Client: A tryptophan, flanked by a tyrosine and a short nonpolar stretch, stands out at this site on a polymerase nucleotidyl transferase domain-containing protein from Lachnospiraceae. The binder is an antibody Fv.

The target: MDKKLVLRRFADDVINLLGTSLVKIILYGSYARGDFHENSDMDVMILTSLDDDGIRKIENSVYDIASDYELSENVHISVSIKNIDHFNYWLGALPYYDNVEKEGIVLVG

The starting design: VH: QVQLQQSGAELVRPGTSVKISCKASGYDKDFSFIGWVKQRPGHGLEWIGDIEIFSGETNYNEKFKGKATLTADTSSSTAYMQLSSLTSEDSAVYFCATIKQSDIYWGQGTTLTVSS VL: DIQMTQSSSSFSVSLGDRTTITCKASEDINKRVAWFQQKPGNAPRLLISGASTLATGVPSRFSGSGSGKDYTLSITSLQTEDVATYYCQQNYKYPFTFGGGTKLEIK

A model of the two together, with the target as the first chain:
Amino acid sequence: MDKKLVLRRFADDVINLLGTSLVKIILYGSYARGDFHENSDMDVMILTSLDDDGIRKIENSVYDIASDYELSENVHISVSIKNIDHFNYWLGALPYYDNVEKEGIVLVG
Amino acid sequence: QVQLQQSGAELVRPGTSVKISCKASGYDKDFSFIGWVKQRPGHGLEWIGDIEIFSGETNYNEKFKGKATLTADTSSSTAYMQLSSLTSEDSAVYFCATIKQSDIYWGQGTTLTVSS
Amino acid sequence: DIQMTQSSSSFSVSLGDRTTITCKASEDINKRVAWFQQKPGNAPRLLISGASTLATGVPSRFSGSGSGKDYTLSITSLQTEDVATYYCQQNYKYPFTFGGGTKLEIK
């Protein structure tokens, strides 16, 4: 299956799961830069208004969605779920978050 | 809650390498970031670098490029720091730490002694 | 790199007194300052983030303030368990950097 279509379906599933608590979904890393290899993961960051406890309650459901695409489509999606305030606090200071912001392709939001 | 458990103290000869581990309990997908800090008497605390466990992406303080190499094993929730070409300047206590929201959680520290 | 300077390496203070520890950055760091407490043989403990936000579980006798380049950690009603070394850290620009530390001792 086309990897763009897999990402769209994944994003739609996350929208359905998180509803109004979803702020953004960002593709980053080698797939966003265009320097990926055949075995590279598609790195996805989900930004949410949920706090740590809220994230803990839903994170396994998100990981299960990603695993299902890995099993059915042989597409590896590496998911990072972050609170939006946490991301904004460290933006400008942590190169990891700066790279997500600079290189990322917004899928939702 | 997060707990970070580091490997034990190391006594090594100059010119060798050492690998320090940092195992996260409660890492079961709650957070993905491990930073490393060096503490030497008279030199205070220095940020070495950090690793995003899930993606494997690393960032280094320029001072430690070539000295420190950060890796991770997601299956065991363990981050590693390898220090190469050891000298007496590398004798220190090394901490791993993680950032969760604005809070920071620290490992217990690993004392490295490089003996001539 | 941003230099963080703690002008005093040590203070001797009486129990129950108020004390302040200062930290100066080499450039404006927009309140991106953390304060840590460290006791011998232990890892640092976060006290204050964002210059003034008290970390979870930290007693209210600790407080932080400051803006621009100049930041302060205050301890009121000093307790015996407050004997430690205190570090400021900027997290405005990578790499993060720490002050040299201020050791707090009881008279």

How do they meet?

Consultant: Every structure and outcome here comes from a model's prediction, and none from a laboratory measurement. I mark antibody residues HC or LC, for heavy or light chain, numbered sequentially along each; unmarked residues are the target's. That tryptophan, Trp90, lies against HC Ile99, LC Asn91 and LC Phe96. The site also has a charged side, including Asp43, Asp52, Glu59 and Lys82. Each step modifies the running best, initially this design.

Client: What does HC S32A do, in CDR-H1?

Consultant: It scores below the starting design. HC Ser32 hydrogen-bonds to Lys82, whereas the alanine variant cannot be placed reliably on the target. Only a hydroxyl is removed, so that bond probably matters.

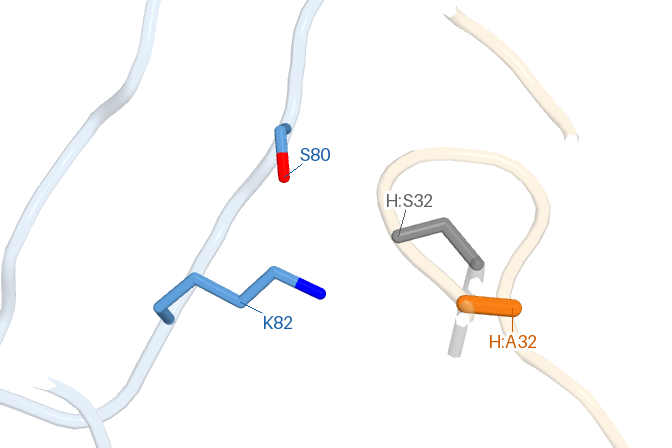
HC S32A near Ser80 and Lys82, with the old side chain gray, the new one orange and target residues blue. Dashes in these pictures mark polar contacts in a single prediction; the text goes by what most predictions agree on, which may be fewer bonds.

Client: And HC E52P + HC S55D, in CDR-H2?

Consultant: The pair is predicted to bind far more weakly. HC Glu52 rests against Tyr96 and HC Ser55 grazes Asp43; their replacements' contacts are uncertain. Proline may distort the loop, and the new aspartate may repel Asp43.

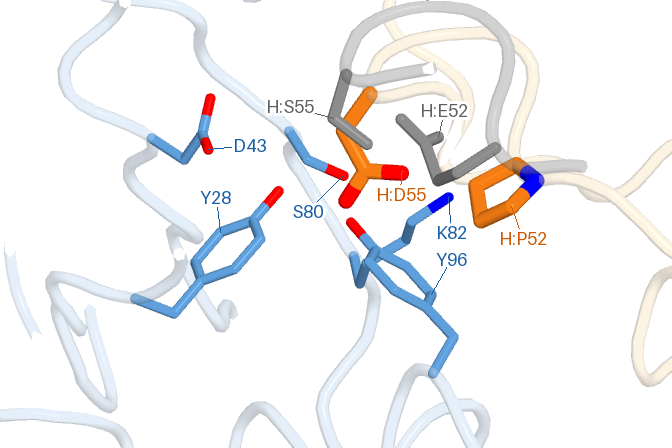
HC E52P + HC S55D beside Asp43, Ser80, Lys82 and Tyr96.

Client: What about HC I99P + HC Q101W, in CDR-H3?

Consultant: That scores far below the start. HC Ile99 leans on Trp90, while HC Gln101 hydrogen-bonds to Asp52 and, through its backbone, to His86 and Trp90. No dependable arrangement emerges for the variant. A rigid proline and a bulky indole could each upset this fit.

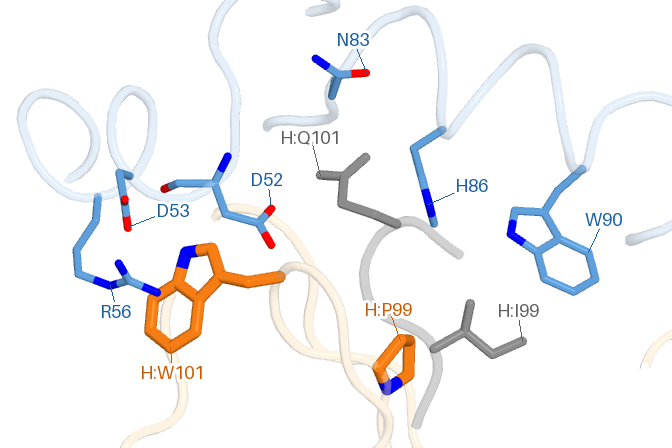
HC I99P + HC Q101W among Asp52, Asn83, His86 and Trp90.

Client: How does HC N59L + LC F96R fare, in CDR-H2 and CDR-L3?

Consultant: Predicted binding is much weaker. HC Asn59 meets Pro95, and LC Phe96 covers Trp90, Ala93 and Leu94. The new contacts are unresolved. Burying arginine's charge in that nonpolar patch seems costly, though the leucine may contribute.

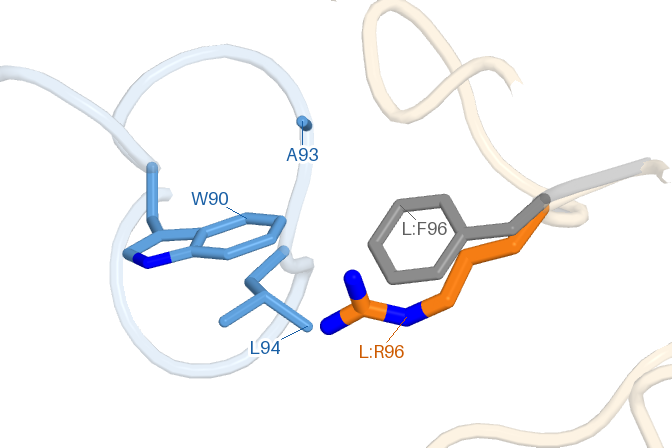
LC F96R facing Trp90, Ala93 and Leu94.

Client: And HC I99T + LC R32S, the latter in CDR-L1?

Consultant: This step scores far below the start. The original side chains lie against Trp90 and Tyr89 respectively, and the variant has no trustworthy placement. Small polar residues probably cover those aromatic rings less well.

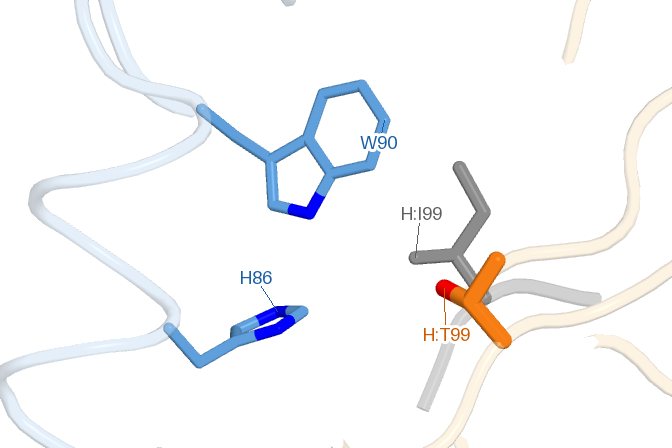
HC I99T next to His86 and Trp90.

Client: What comes of HC D30K + HC N59W, in CDR-H1 and CDR-H2?

Consultant: It is predicted to bind more weakly. HC Asp30 only skims Glu59, and HC Asn59 sits against Pro95. Lysine might seem suited to an acidic neighbour, but with the new geometry uncertain and tryptophan added too, the contacts leave the result unexplained.

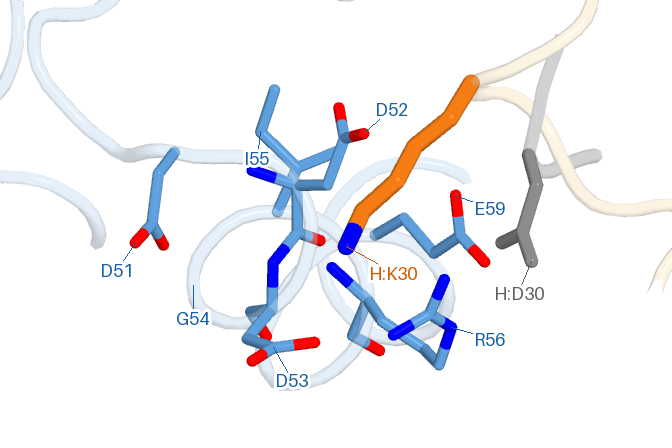
HC D30K near Asp52, Ile55, Arg56 and Glu59.

Client: What about the framework substitution LC S49N?

Consultant: It scores about level with the start and is not kept. The serine brushes Tyr89, and the asparagine brushes Tyr89 and Trp90. Such glancing contact apparently counts for little.

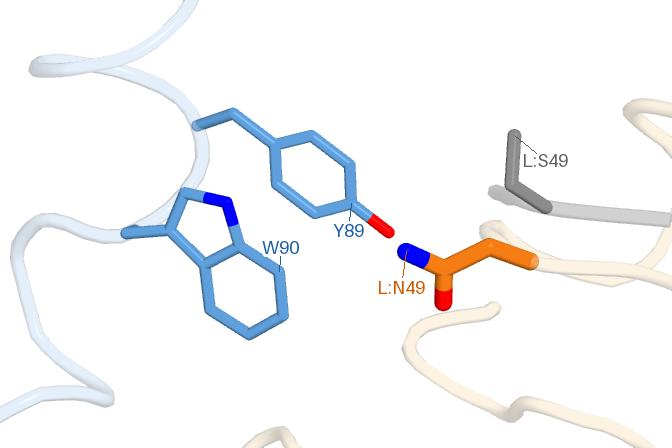
LC S49N alongside Tyr89 and Trp90.

Client: And HC K29F + HC Q101T, in CDR-H1 and CDR-H3?

Consultant: Together they score far below the start. HC Lys29 lies along Tyr63, and HC Gln101 reaches Asp52 and Asn83; where the replacements sit is unclear. Threonine may be too short to stand in for glutamine, but this step cannot separate the substitutions.

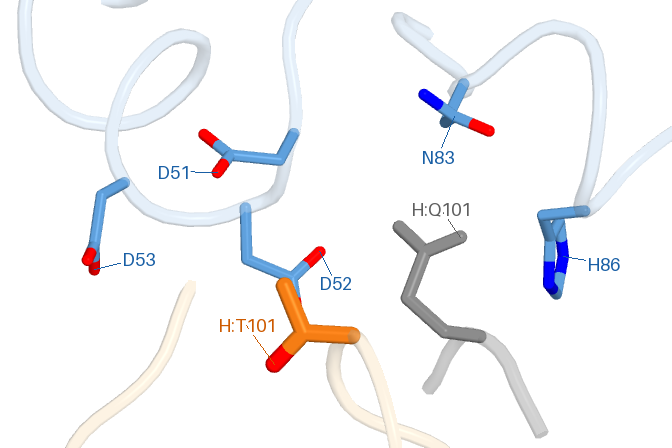
HC Q101T with Asp52, Asn83 and His86.

Client: How about HC D30T + HC I99T?

Consultant: The variant is predicted to bind far more weakly. Beforehand, HC Asp30 has a faint contact with Glu59 and HC Ile99 presses on Trp90; afterwards, the model cannot settle the complex. HC I99T is the suspect, since it recurs in poorly scoring pairs, but it has not been isolated.

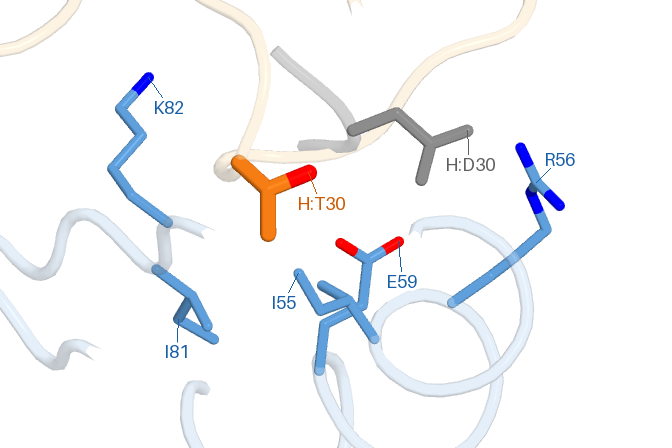
HC D30T near Ile55, Glu59, Ile81 and Lys82.

Client: What does HC D28S + HC E57Y do, in CDR-H1 and CDR-H2?

Consultant: It scores far above the start and becomes the running best. HC Asp28 sits near Glu59 and HC Glu57 near Asp43, each an acid facing an acid. The new serine has no stable partner, while the tyrosine settles against Tyr96. Elsewhere, HC Phe33 gains Tyr96 and Tyr97, and HC Glu52 forms a salt bridge with Lys82, although HC Gln101 stops resting on Asp52 and LC Gly50 loses its backbone hydrogen bond to Tyr89. Less repulsion and more aromatic contact plausibly explain the gain, which belongs to the pair.

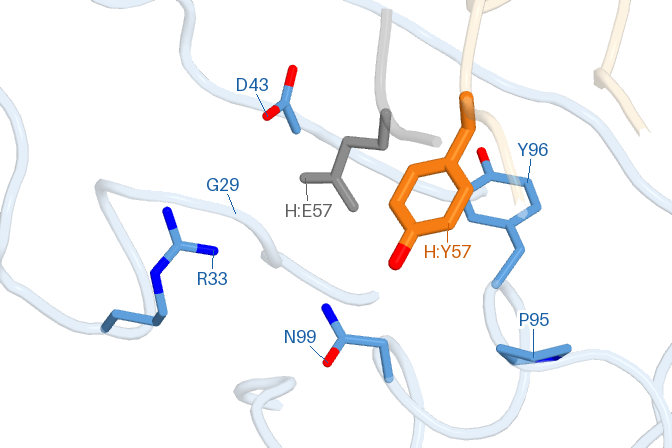
HC E57Y among Asp43, Pro95, Tyr96 and Asn99.

Client: From there, what about HC F33R + LC R32Y, in CDR-H1 and CDR-L1?

Consultant: That falls far below the running best. HC Phe33 nestles among Leu94, Tyr96 and Tyr97, while LC Arg32 lies against Tyr89 and hydrogen-bonds to its backbone. The variant's placement is unreliable. Arginine probably suits the hydrophobic cluster poorly, and tyrosine may not reproduce the hold on Tyr89.

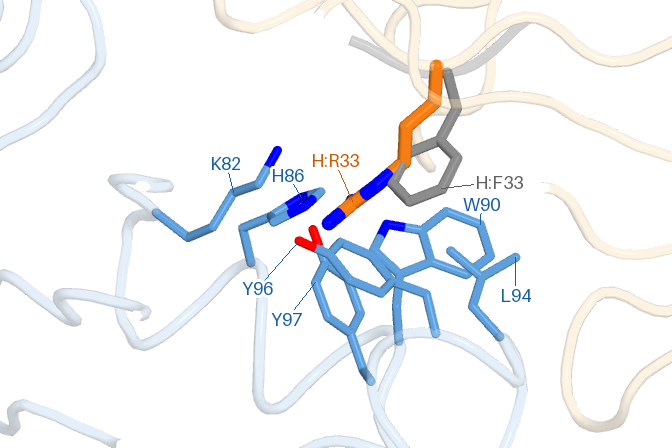
HC F33R facing Trp90, Leu94, Tyr96 and Tyr97.

Client: And HC I99T alone?

Consultant: It is predicted to bind much more weakly. Isoleucine spans Trp90 and Leu94; threonine keeps only Trp90, and LC Arg32 no longer rests against Tyr89. Here a single substitution is responsible, suggesting that the position needs isoleucine's nonpolar bulk. It could also account for the earlier pairs containing it.

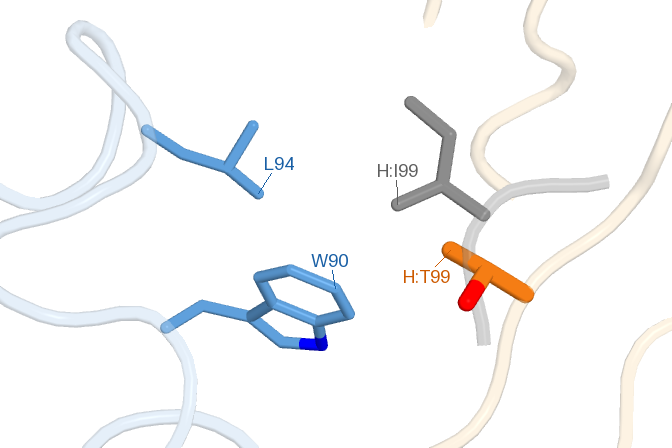
HC I99T beside Trp90 and Leu94.

Client: How does HC D30S + HC F54S fare, in CDR-H1 and CDR-H2?

Consultant: It scores above the running best, and both substitutions carry forward. Going in, HC Asp30 is close to the like-charged Asp52, and HC Phe54 no longer has a lasting contact. HC Ser30 fits against Ile81 and hydrogen-bonds to Glu59, Tyr63 and the Ile81 backbone, while its own backbone bonds to Glu59 and Lys82. HC Ser54 bonds to Ser80, and HC Ser28 now engages Asp52 and Arg56. Small hydroxyl side chains seem to let the loops approach this polar surface closely.

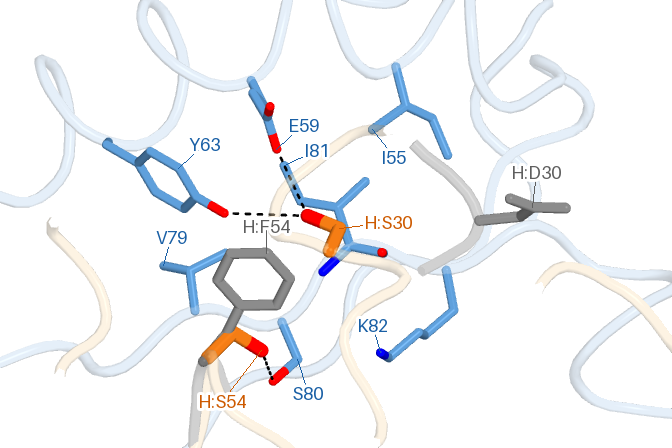
HC D30S + HC F54S with Glu59, Tyr63, Ser80, Ile81 and Lys82.

Client: What about HC G26E, at the beginning of CDR-H1?

Consultant: Predicted binding is essentially unchanged, so glycine stays. The glycine lightly contacts Asp52 and Arg56, the glutamate only Arg56. HC Ser28 loses its bonds to Asp52 and its contact with Arg56, which hints that these are dispensable or somehow offset.

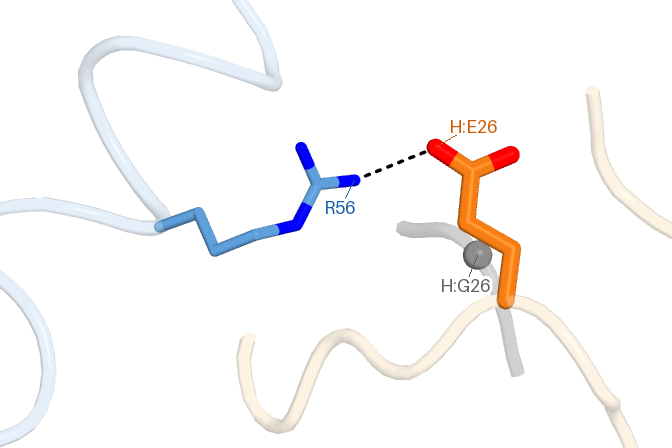
HC G26E next to Arg56.

Client: And HC S28G + HC S30D?

Consultant: This step scores below the running best. HC Ser28 bonds to Asp52 and lies against Ile55 and Arg56, whereas glycine merely grazes Glu59. Aspartate trades the hydrogen bonds of HC Ser30 for marginal contacts, including the acids Asp52 and Glu59. HC Gln101 also loses bonds to Asn83 and His86. Renewed repulsion is a likely factor, perhaps with a looser loop from glycine.

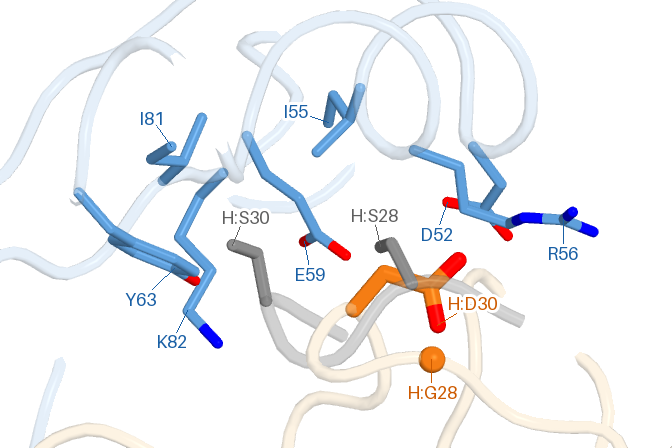
HC S28G + HC S30D near Asp52, Ile55, Arg56, Glu59 and Tyr63.

Client: What comes of HC F31N + HC I34M, both in CDR-H1?

Consultant: The pair is predicted to bind more tightly and becomes the running best. HC Phe31 rests on His86, while asparagine only skirts Asp52, Ile81, Lys82 and His86. Neither residue at HC position 34 holds a contact with the target. HC Phe33 also slips off Tyr96, and HC Ile99 off Leu94, so the contacts do not explain this gain.

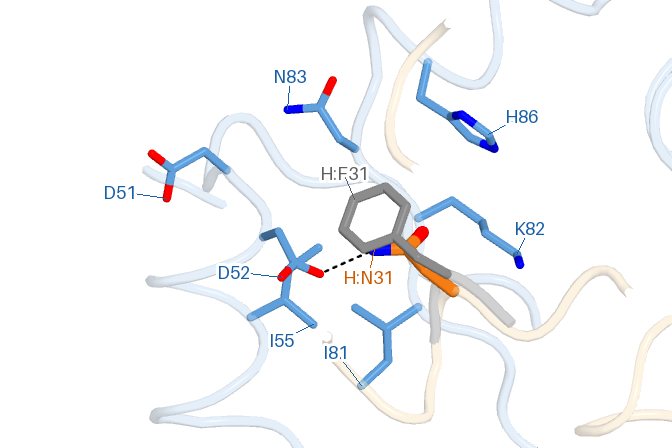
HC F31N among Asp52, Ile81, Lys82 and His86.

Client: How about HC S28D + LC G50S, the latter in CDR-L2?

Consultant: It lands far below the running best. HC Ser28 bonds to Asp52 and touches Ile55; aspartate finds no stable partner. The backbones of HC Lys29 and HC Ser30 let go of Glu59, and HC Ser30 loses its bond to Ile81. LC Ser50 turns a slight contact with Tyr89 into a hydrogen bond, evidently without compensating. I suspect the acidic surface repels the aspartate, though the serine is not cleared.

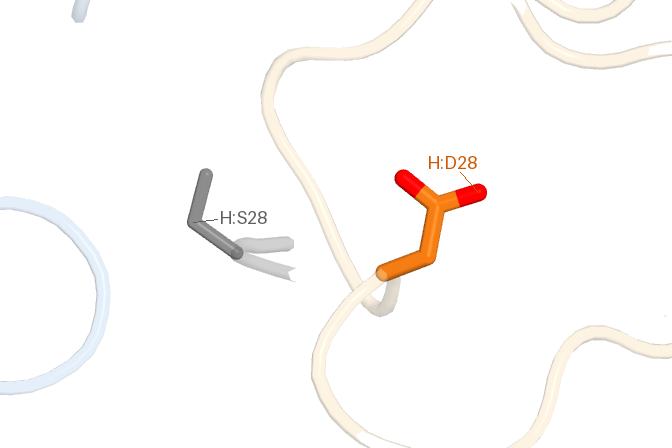
HC S28D, with no target residue near enough to be drawn.

Client: And HC K29F alone?

Consultant: It scores above the running best and is kept. HC Lys29 bonds to Glu59 through its backbone, whereas phenylalanine has no persistent target contact. Its neighbours rearrange: HC Asn31 gains hydrogen bonds to Glu59 and Tyr63, and HC Ser28 turns its side chain from Asp52 and Ile55 to Glu59, while HC Ser30 loses its backbone bond to Glu59. The benefit therefore looks indirect, through loop shape. It also casts suspicion on HC Q101T in the earlier pairing, although CDR-H1 differs between those steps.

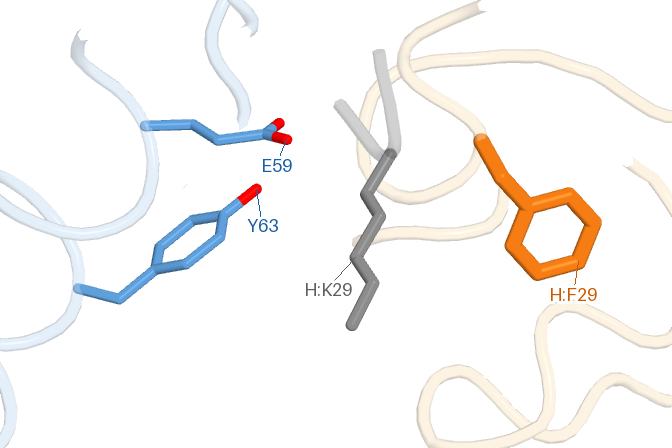
HC K29F near Glu59 and Tyr63.

Client: Which design is best overall?

Consultant: This last one, which scores far above the start and has a confidently modelled interface. It carries HC D28S + HC K29F + HC D30S + HC F31N + HC I34M + HC F54S + HC E57Y, with LC unchanged.

Its sequence: VH: QVQLQQSGAELVRPGTSVKISCKASGYSFSNSFMGWVKQRPGHGLEWIGDIEISSGYTNYNEKFKGKATLTADTSSSTAYMQLSSLTSEDSAVYFCATIKQSDIYWGQGTTLTVSS VL: DIQMTQSSSSFSVSLGDRTTITCKASEDINKRVAWFQQKPGNAPRLLISGASTLATGVPSRFSGSGSGKDYTLSITSLQTEDVATYYCQQNYKYPFTFGGGTKLEIK

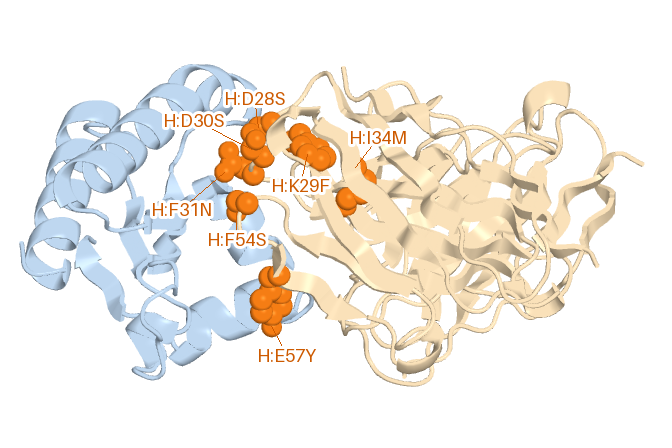
The whole final complex, with the target pale blue, the binder pale orange and side chains that differ from the start as orange spheres.

Client: So what does this target want from a binder?

Consultant: The predictions favor nonpolar cover around Trp90. In the final complex, HC Ile99 and LC Phe96 meet Trp90 and Leu94, and HC Phe33 meets Leu94, Tyr96 and Tyr97. The evidence is most direct for the isoleucine. At the rim, HC Tyr57 lies against Tyr96 and bonds to Asn99, and LC Arg32 covers Tyr89.

On the polar side, they favor small, neutral hydrogen-bonding residues: HC Ser28, HC Ser30 and HC Asn31 along Asp52, Glu59 and Tyr63, perhaps positioned by HC Phe29, and HC Ser54 at Ser80. They also support keeping HC Ser32, HC Gln101 for its bonds to Asn83, His86 and Trp90, and HC Glu52, an acid with a positive partner in Lys82.

They argue against acids at HC positions 28, 30 and 57, arginine in the hydrophobic patch, proline at HC positions 52 and 99, and threonine in place of HC Ile99. All but the last of those warnings come from paired substitutions, so they remain inferences.